A lysine projecting from a helix stood out at this site on a class I SAM-dependent methyltransferase from Acetobacteraceae. Its long hydrocarbon stem and charged tip accommodated both nonpolar and polar side chains of the starting design, a 71-residue minibinder. Nothing was measured in the laboratory: every structure and every effect was computed.

Target sequence: MEKNTATTGSASAPPTADDGTSQPGGQLNLPAKAFTQASAEPDSAFFASHDPAQLLDLGARTAITALYRTSMPCGGNTLDLMCGADSHLPEDASFQRFSGLDACPELLKRNQALDEGFTQDLNTNWKLPFDDDSQDGVLLCNGLPYLTKPVEVMEEVQRVLKPGAPFIVTFTDRFFPQKAVAIWQALEPAGRVALTKGAMAQAGLVDIDKGEVNPPEDLPGWQDRVHAIIGRAPRC

Starting binder sequence: EANDLDIIEDENGDLYRAKLVQLGDGSKVLFLVKDYEDDDGDSVDLYVYELDPDDDDDDDDEVYYQKISVN

Predicted structure:
Amino acid sequence: MEKNTATTGSASAPPTADDGTSQPGGQLNLPAKAFTQASAEPDSAFFASHDPAQLLDLGARTAITALYRTSMPCGGNTLDLMCGADSHLPEDASFQRFSGLDACPELLKRNQALDEGFTQDLNTNWKLPFDDDSQDGVLLCNGLPYLTKPVEVMEEVQRVLKPGAPFIVTFTDRFFPQKAVAIWQALEPAGRVALTKGAMAQAGLVDIDKGEVNPPEDLPGWQDRVHAIIGRAPRC
Amino acid sequence: EANDLDIIEDENGDLYRAKLVQLGDGSKVLFLVKDYEDDDGDSVDLYVYELDPDDDDDDDDEVYYQKISVN
């Protein structure tokens, strides 16, 4: 029988995977409108003056840097997606190449960590400009709320990662509501973590772990909890 | 609409928090997010309704159910 609170007019219960919009594989079956932004302004225009890093207080930035120290591979090729003007790297980080990708060339120019920058809007072109198995790690800091094609981007992340290499996603509880996709706005923080893990799994990432770093009571300038989700490219 | 104003109970006694989000083209999406007592981020359960402001309430509006569990 159709659920009355979930279905507003049809006598037929909506199928979970199968009402004309079903997806191969079946892990996420959500309409495209769930991943649509409220504002039609181009991302390159909006984020030029609204770098998502503005929503990271000092404590949150410090927590992200500490996470990178323990979880990010060193000495190899690493790619920072939607990197903005600051990649939050530990001071002693060492790479063969550190690349950044962002829709805003103005932000890329300010990012002093980059050996190479790529101007690209992942919402209009999710294909990453890297070869298969070329990256020892991929980072996405505070950019996930704004991806309209997150599974497609994560499939590309899996493609460019070397076997066993990590994809590290971080976000806090704050975001720009004008550009966050609809589902991000509707979910509570725990749901956003679950969605991220689900998207990673659908993209073929494995060994998906989550964690959070809560603000300590006695640190001024840190109020935002940091969520971290790490998935890995399969070894075979 | 405010994030946590409406709590809706379904036939099974499950509680959902309603959230209405307006998109850039003027259309709206209604989310009913299950109000779990489990806060570990291991699952989320929701219904998604696409609302077209200018249609005649066609029951073929797409309605999606999704339970996401990663364990």

The binder laid a β-sheet across that lysine, Lys33, the target loop preceding it, and the surface around target Ala182, Ile183 and Ala186. Each mutation was made in, and compared with, the parent sequence, meaning the best design up to that point.

## Round 1: p.Gly24Pro

Binder Gly24, in a loop, formed a main-chain hydrogen bond with target Ala38. Proline left predicted binding essentially unchanged and was not retained. Its ring rested against target Ala38, Ser39 and Ala40 in a shifted pose. Proline has no amide hydrogen to donate, and its added packing may have offset the polar contacts that were lost.

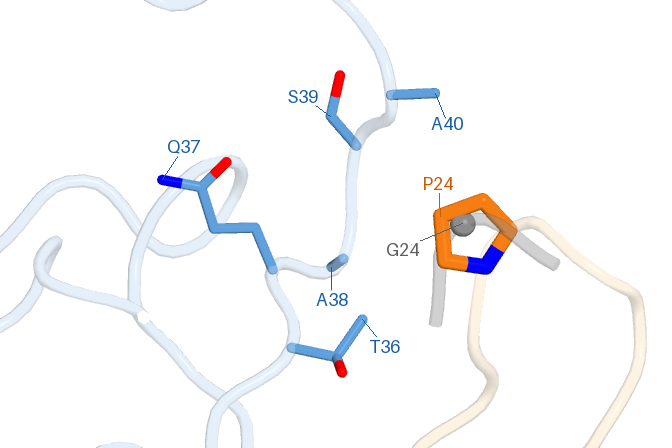
The p.Gly24Pro site, with the old residue in gray, the new one in orange and target Thr36 to Ala40 in blue. These views use one predicted model apiece and draw its polar contacts as dashes; the text follows the consensus of the predictions, so the two can differ.

## Round 2: p.Gly41Glu

Gly41, in another binder loop, only grazed target Ala190, Val193, Ala194, Lys197 and Lys210. The calculation was indifferent to glutamate, so glycine stayed. As the pose moved, Glu41 formed a salt bridge with target Lys210 but also approached target Glu212, suggesting that attraction and repulsion roughly cancelled.

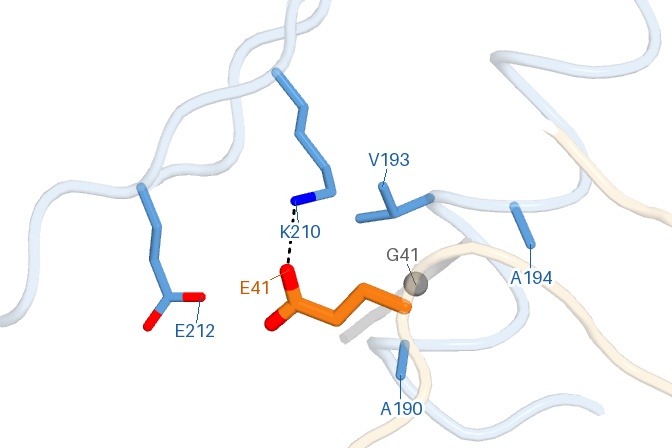
The p.Gly41Glu mutation beside target Ala190, Val193, Ala194, Lys210 and Glu212.

## Round 3: p.Val33Leu

On the binder's third strand, Val33 lay against target Leu187. Leucine was predicted to boost binding and entered the parent sequence. The longer side chain only brushed target Ala186 and Leu187, so local packing did not explain the gain. Repositioning of the binder may have contributed: its Val70 reached target Ala190 and its Asn71 made a backbone hydrogen bond to target Lys210, although its Asp42 lost salt bridges to target Lys197 and Lys210.

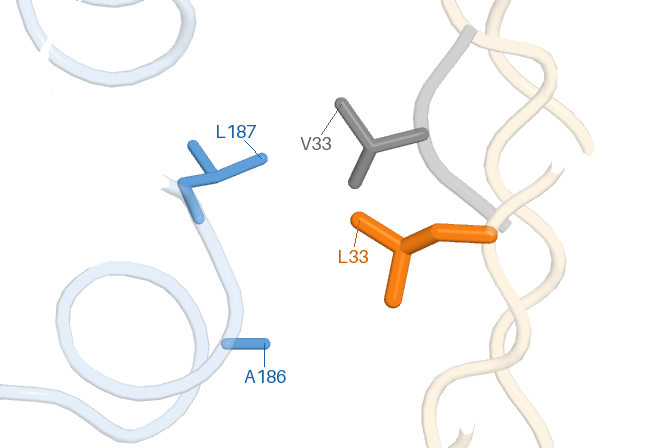
The p.Val33Leu mutation with target Ala186 and Leu187.

## Round 4: p.Lys67Arg

Lys67, on the binder's fifth strand, had no persistent contact with the target. Arginine was favored by the calculation and carried forward. It found no lasting partner either, so the benefit was presumably indirect. In the adjusted pose, binder Tyr16, Leu33 and Ile68 settled against target Pro14, Leu187 and Ala194, respectively, while binder Gln66 left target Leu30.

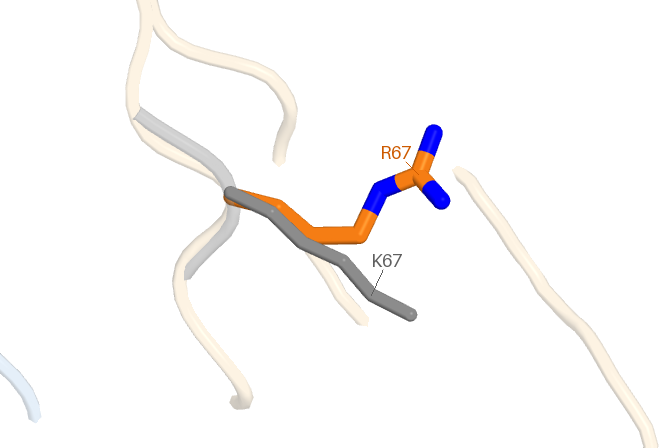
The p.Lys67Arg site, with the old binder overlaid on the new pose and no target residue near enough to draw.

## Round 5: p.Leu5Tyr

Leu5, in the binder's N-terminal loop, lightly touched target Gln185, Ala186 and Glu188. Tyrosine was neither favored nor disfavored, and the parent sequence stood. It packed against target Ala186 and Glu188 and hydrogen-bonded to the Ala186 backbone. These contacts may merely have repaid the cost of ordering a loop and removing water from a hydroxyl group.

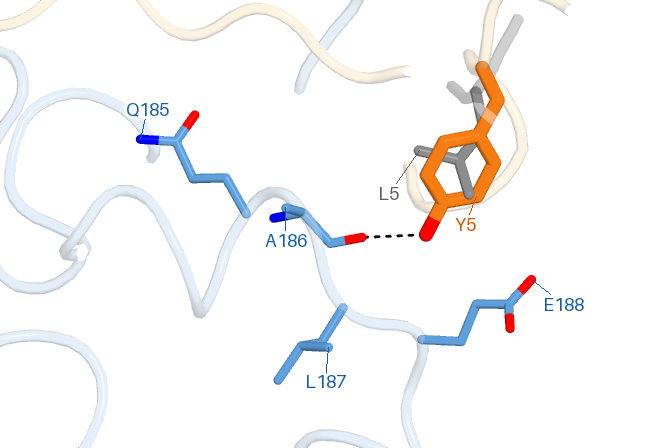
The p.Leu5Tyr mutation next to target Gln185 to Glu188.

## Round 6: p.Asp55Tyr

Binder Asp55 sat in a highly acidic loop, without a steady partner on the target. Exchanging it for tyrosine made no appreciable difference to predicted binding, and aspartate was kept. The ring also failed to engage the target, which probably left its nonpolar surface with nothing to contribute.

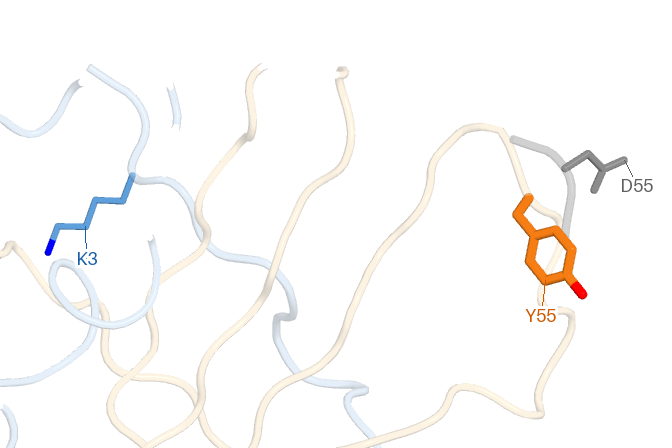
The p.Asp55Tyr mutation with target Lys3.

## Round 7: p.Asp55Ser

The same unengaged binder aspartate was next replaced by serine. Predicted binding held level, and the mutation was dropped. Ser55 made no stable contact with the target. Since acidic, aromatic and small polar residues fared alike, this position appeared to lie outside the working interface.

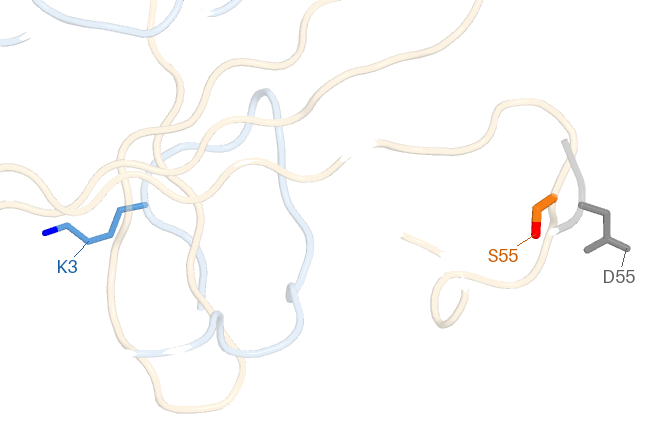
The p.Asp55Ser mutation with target Lys3.

## Round 8: p.Asn71Ser

The binder's C-terminal residue, Asn71, used its backbone to hydrogen-bond with target Lys210. The calculation rated serine about equally, and asparagine remained. Ser71 only skimmed Lys210, suggesting that this particular hydrogen bond was dispensable when a small polar residue ended the chain.

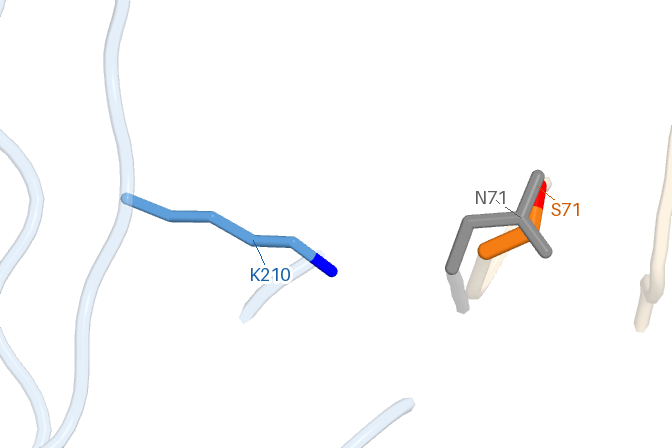
The p.Asn71Ser mutation near target Lys210.

## Round 9: p.Ile68Leu

Ile68, on the binder's fifth strand, leaned on target Ala194. The calculation favored its isomer leucine, which joined the parent sequence. Leu68 packed against target Leu187 instead. Binder Leu46 also gained contact with Leu187, binder Gln66 returned to target Leu30, and the backbone of binder Val70 bonded to target Lys210. Moving the side-chain branch one carbon outward probably allowed a better-fitting hydrophobic cluster around Leu187.

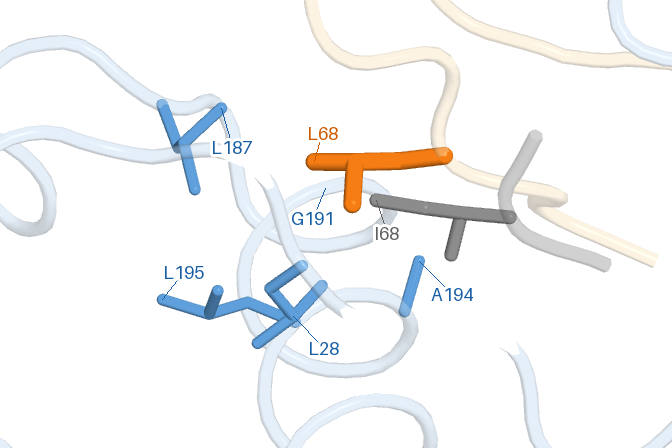
The p.Ile68Leu mutation among target Leu28, Leu187, Gly191, Ala194 and Leu195.

## Round 10: p.Leu23Phe

On the binder's second strand, Leu23 rested on target Lys33 and Thr36. Phenylalanine had little effect on predicted binding and was not adopted. It preserved those contacts and extended to target Gln37 and Ala182, but neighboring binder Gly24 lost its main-chain hydrogen bonds to target Gln37 and Ala38. Wider packing thus seemed to have been traded for backbone pairing.

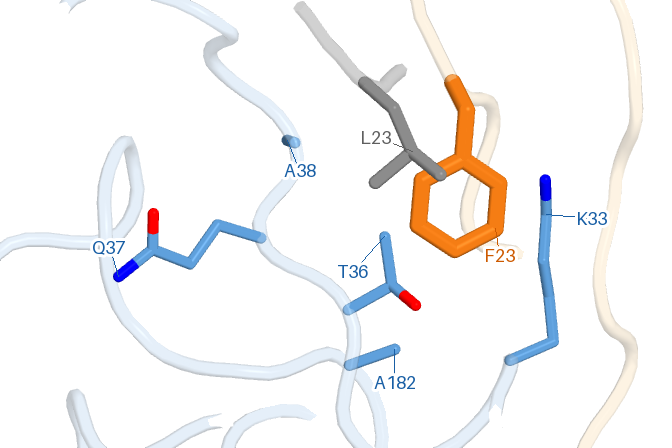
The p.Leu23Phe mutation with target Lys33, Thr36, Gln37, Ala38 and Ala182.

## Round 11: p.Ser69Asp

Binder Ser69, on the fifth strand, made only glancing contact with target Ala194. Aspartate proved neutral in the calculation, leaving the parent sequence as it was. It remained just as peripheral, and its charge was probably accommodated by solvent. The hydrogen bond from binder Val70 to target Lys210 disappeared without evident cost.

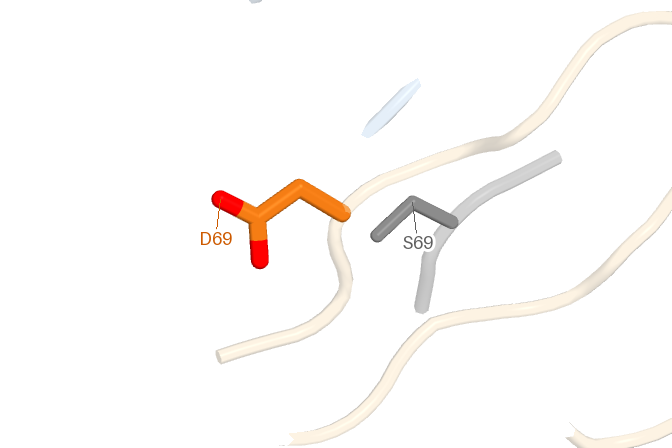
The p.Ser69Asp site, with no target residue close enough to be shown.

## Round 12: p.Leu46Phe

Leu46, on the binder's fourth strand, nestled against target Ile183 and Leu187. Phenylalanine was predicted to diminish binding and was discarded. The ring kept both partners and added target Leu30, but the pose shifted, and binder Leu5 and Arg17 no longer packed against target Glu188. A bulky, rigid group in the middle of the interface may have levered its edges out of place.

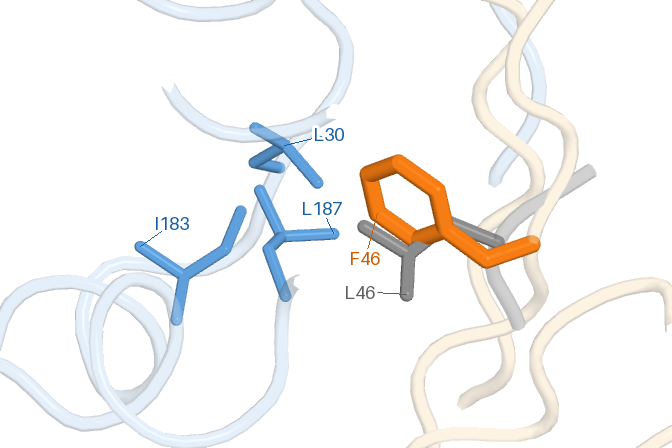
The p.Leu46Phe mutation against target Leu30, Ile183 and Leu187.

## Round 13: p.Arg17Trp

Binder Arg17, on the second strand, lay along target Glu188 and formed a salt bridge with it. The calculation disfavored tryptophan, so arginine was retained. The indole made no lasting target contact and the binder moved. Although binder Lys19 took up a salt bridge with Glu188, it apparently could not replace the combination of reach, packing and positive charge that arginine had supplied.

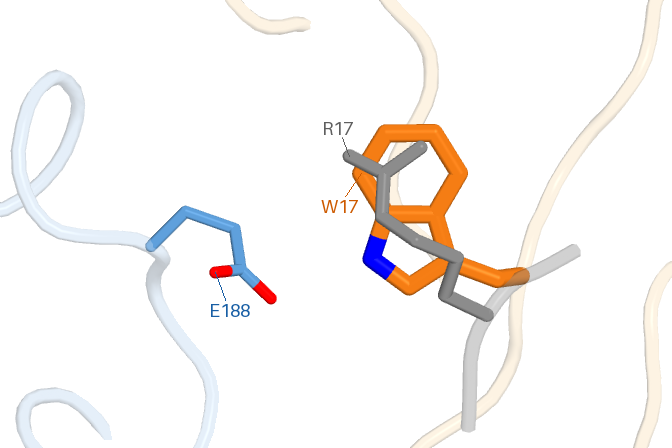
The p.Arg17Trp mutation with target Glu188.

## Round 14: p.Asp10Met

Asp10, on the binder's first strand, had no regular contact with the target. Methionine was predicted to diminish binding greatly and was rejected. It made marginal contact with target Ala11, while the altered pose removed the packing of binder Leu5 and Arg17 against target Glu188. The local contacts did not explain so large a loss; aspartate may have helped to maintain the binder's own conformation.

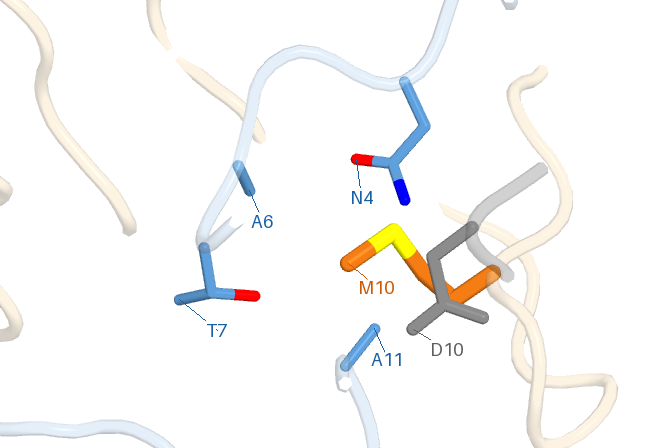
The p.Asp10Met site, with the old binder overlaid on the new pose, near target Asn4, Ala6, Thr7 and Ala11.

## Round 15: p.Leu33Tyr

Binder Leu33, introduced in round 3, by now packed against target Leu187. Tyrosine was strongly disfavored by the calculation, and leucine stayed. Tyr33 hydrogen-bonded to the backbone of target Ala186 but gave up the Leu187 packing, and the binder was displaced. Taken with the earlier valine, this suggested a space that suited a medium aliphatic side chain and poorly accommodated a long ring with a polar tip.

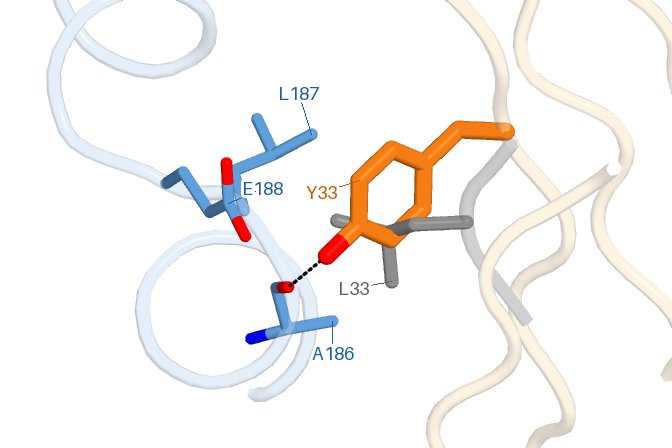
The p.Leu33Tyr mutation beside target Ala186, Leu187 and Glu188.

## Round 16: p.Leu68Phe

Binder Leu68 contacted target Leu187 from the fifth strand. With phenylalanine, predicted binding was about the same, and the parent sequence was kept. The ring held on to Leu187 and also reached target Ala194 and Leu195, while some polar links lapsed, including the salt bridge from binder Asp25 to target Lys33. Reaching Leu187, as leucine and phenylalanine did and isoleucine did not, seemed more important here than size.

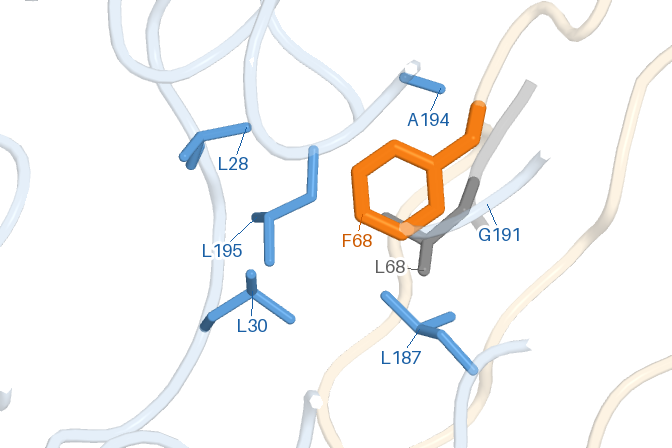
The p.Leu68Phe mutation among target Leu28, Leu30, Leu187, Gly191, Ala194 and Leu195.

## Round 17: p.Leu5Phe

In this parent sequence, binder Leu5 rested against target Glu188. Phenylalanine was predicted neither to boost nor to diminish binding and was set aside. It covered target Ala186 as well as Glu188, but binder Asp25 and Val70 lost their polar links to the target. As with tyrosine, the loop appeared to have room for a ring without profiting from it.

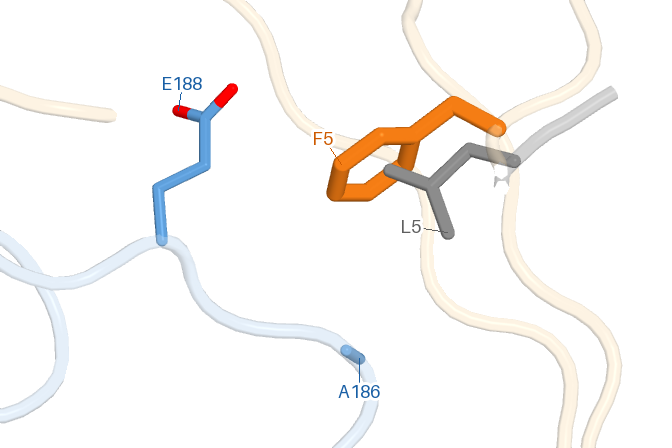
The p.Leu5Phe mutation with target Ala186 and Glu188.

## Round 18: p.Asn71Gly

Binder Asn71 still made its backbone hydrogen bond to target Lys210. Glycine was disfavored by the calculation and was not kept. The terminal residue lost steady contact with the target, the pose changed, and the backbone of binder Tyr65 parted from target Asn29. Because serine had surrendered the Lys210 bond without penalty in an earlier parent sequence, the added flexibility of glycine was a likelier cause than loss of that bond alone.

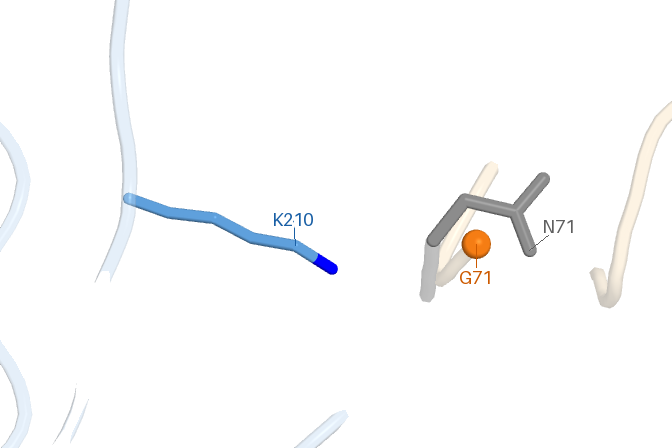
The p.Asn71Gly mutation near target Lys210.

## Final design and preferences of the site

The best design carried p.Val33Leu/p.Lys67Arg/p.Ile68Leu and was predicted to bind far better than the starting design, with a confidently modelled interface.

Final binder sequence: EANDLDIIEDENGDLYRAKLVQLGDGSKVLFLLKDYEDDDGDSVDLYVYELDPDDDDDDDDEVYYQRLSVN

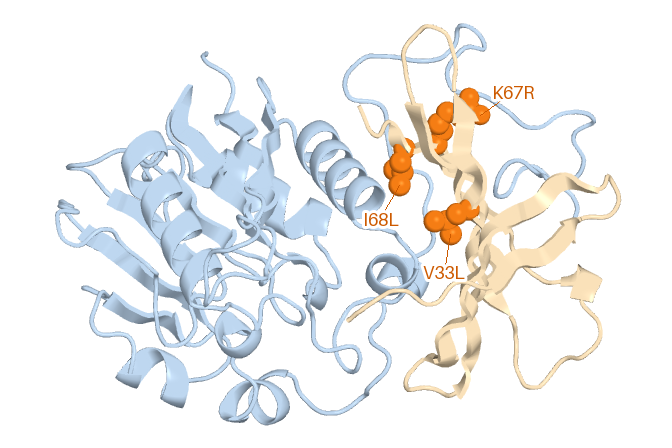
The whole final complex, with the target in pale blue, the binder in pale orange and the side chains that differ from the start as orange spheres.

The predictions favored a sheet that gathered leucines at binder positions 33, 46 and 68 around target Leu187. Beside them, binder Phe31 spanned target Ala34, Ala182, Ile183 and Ala186, and binder Tyr64 and Gln66 lined the target loop from Leu28 to Pro31, although these binder residues were never varied. Target Lys33 was met by nonpolar packing from binder Leu23 and Val29 and by polar contacts from binder Asp25 and Ser27.

Around this core, the calculation preferred arginine at binder position 17, opposite target Glu188, and asparagine or serine at position 71. It also preferred binder Arg67 and Asp10, neither of which had a steady target contact. Aromatic rings were tolerated without gain at binder positions 5, 23, 55 and 68, so extra contact alone was a poor guide to predicted binding. The binder changes that the predictions argued against were rings at positions 33 and 46, tryptophan in place of Arg17, methionine in place of Asp10, and glycine at the C terminus.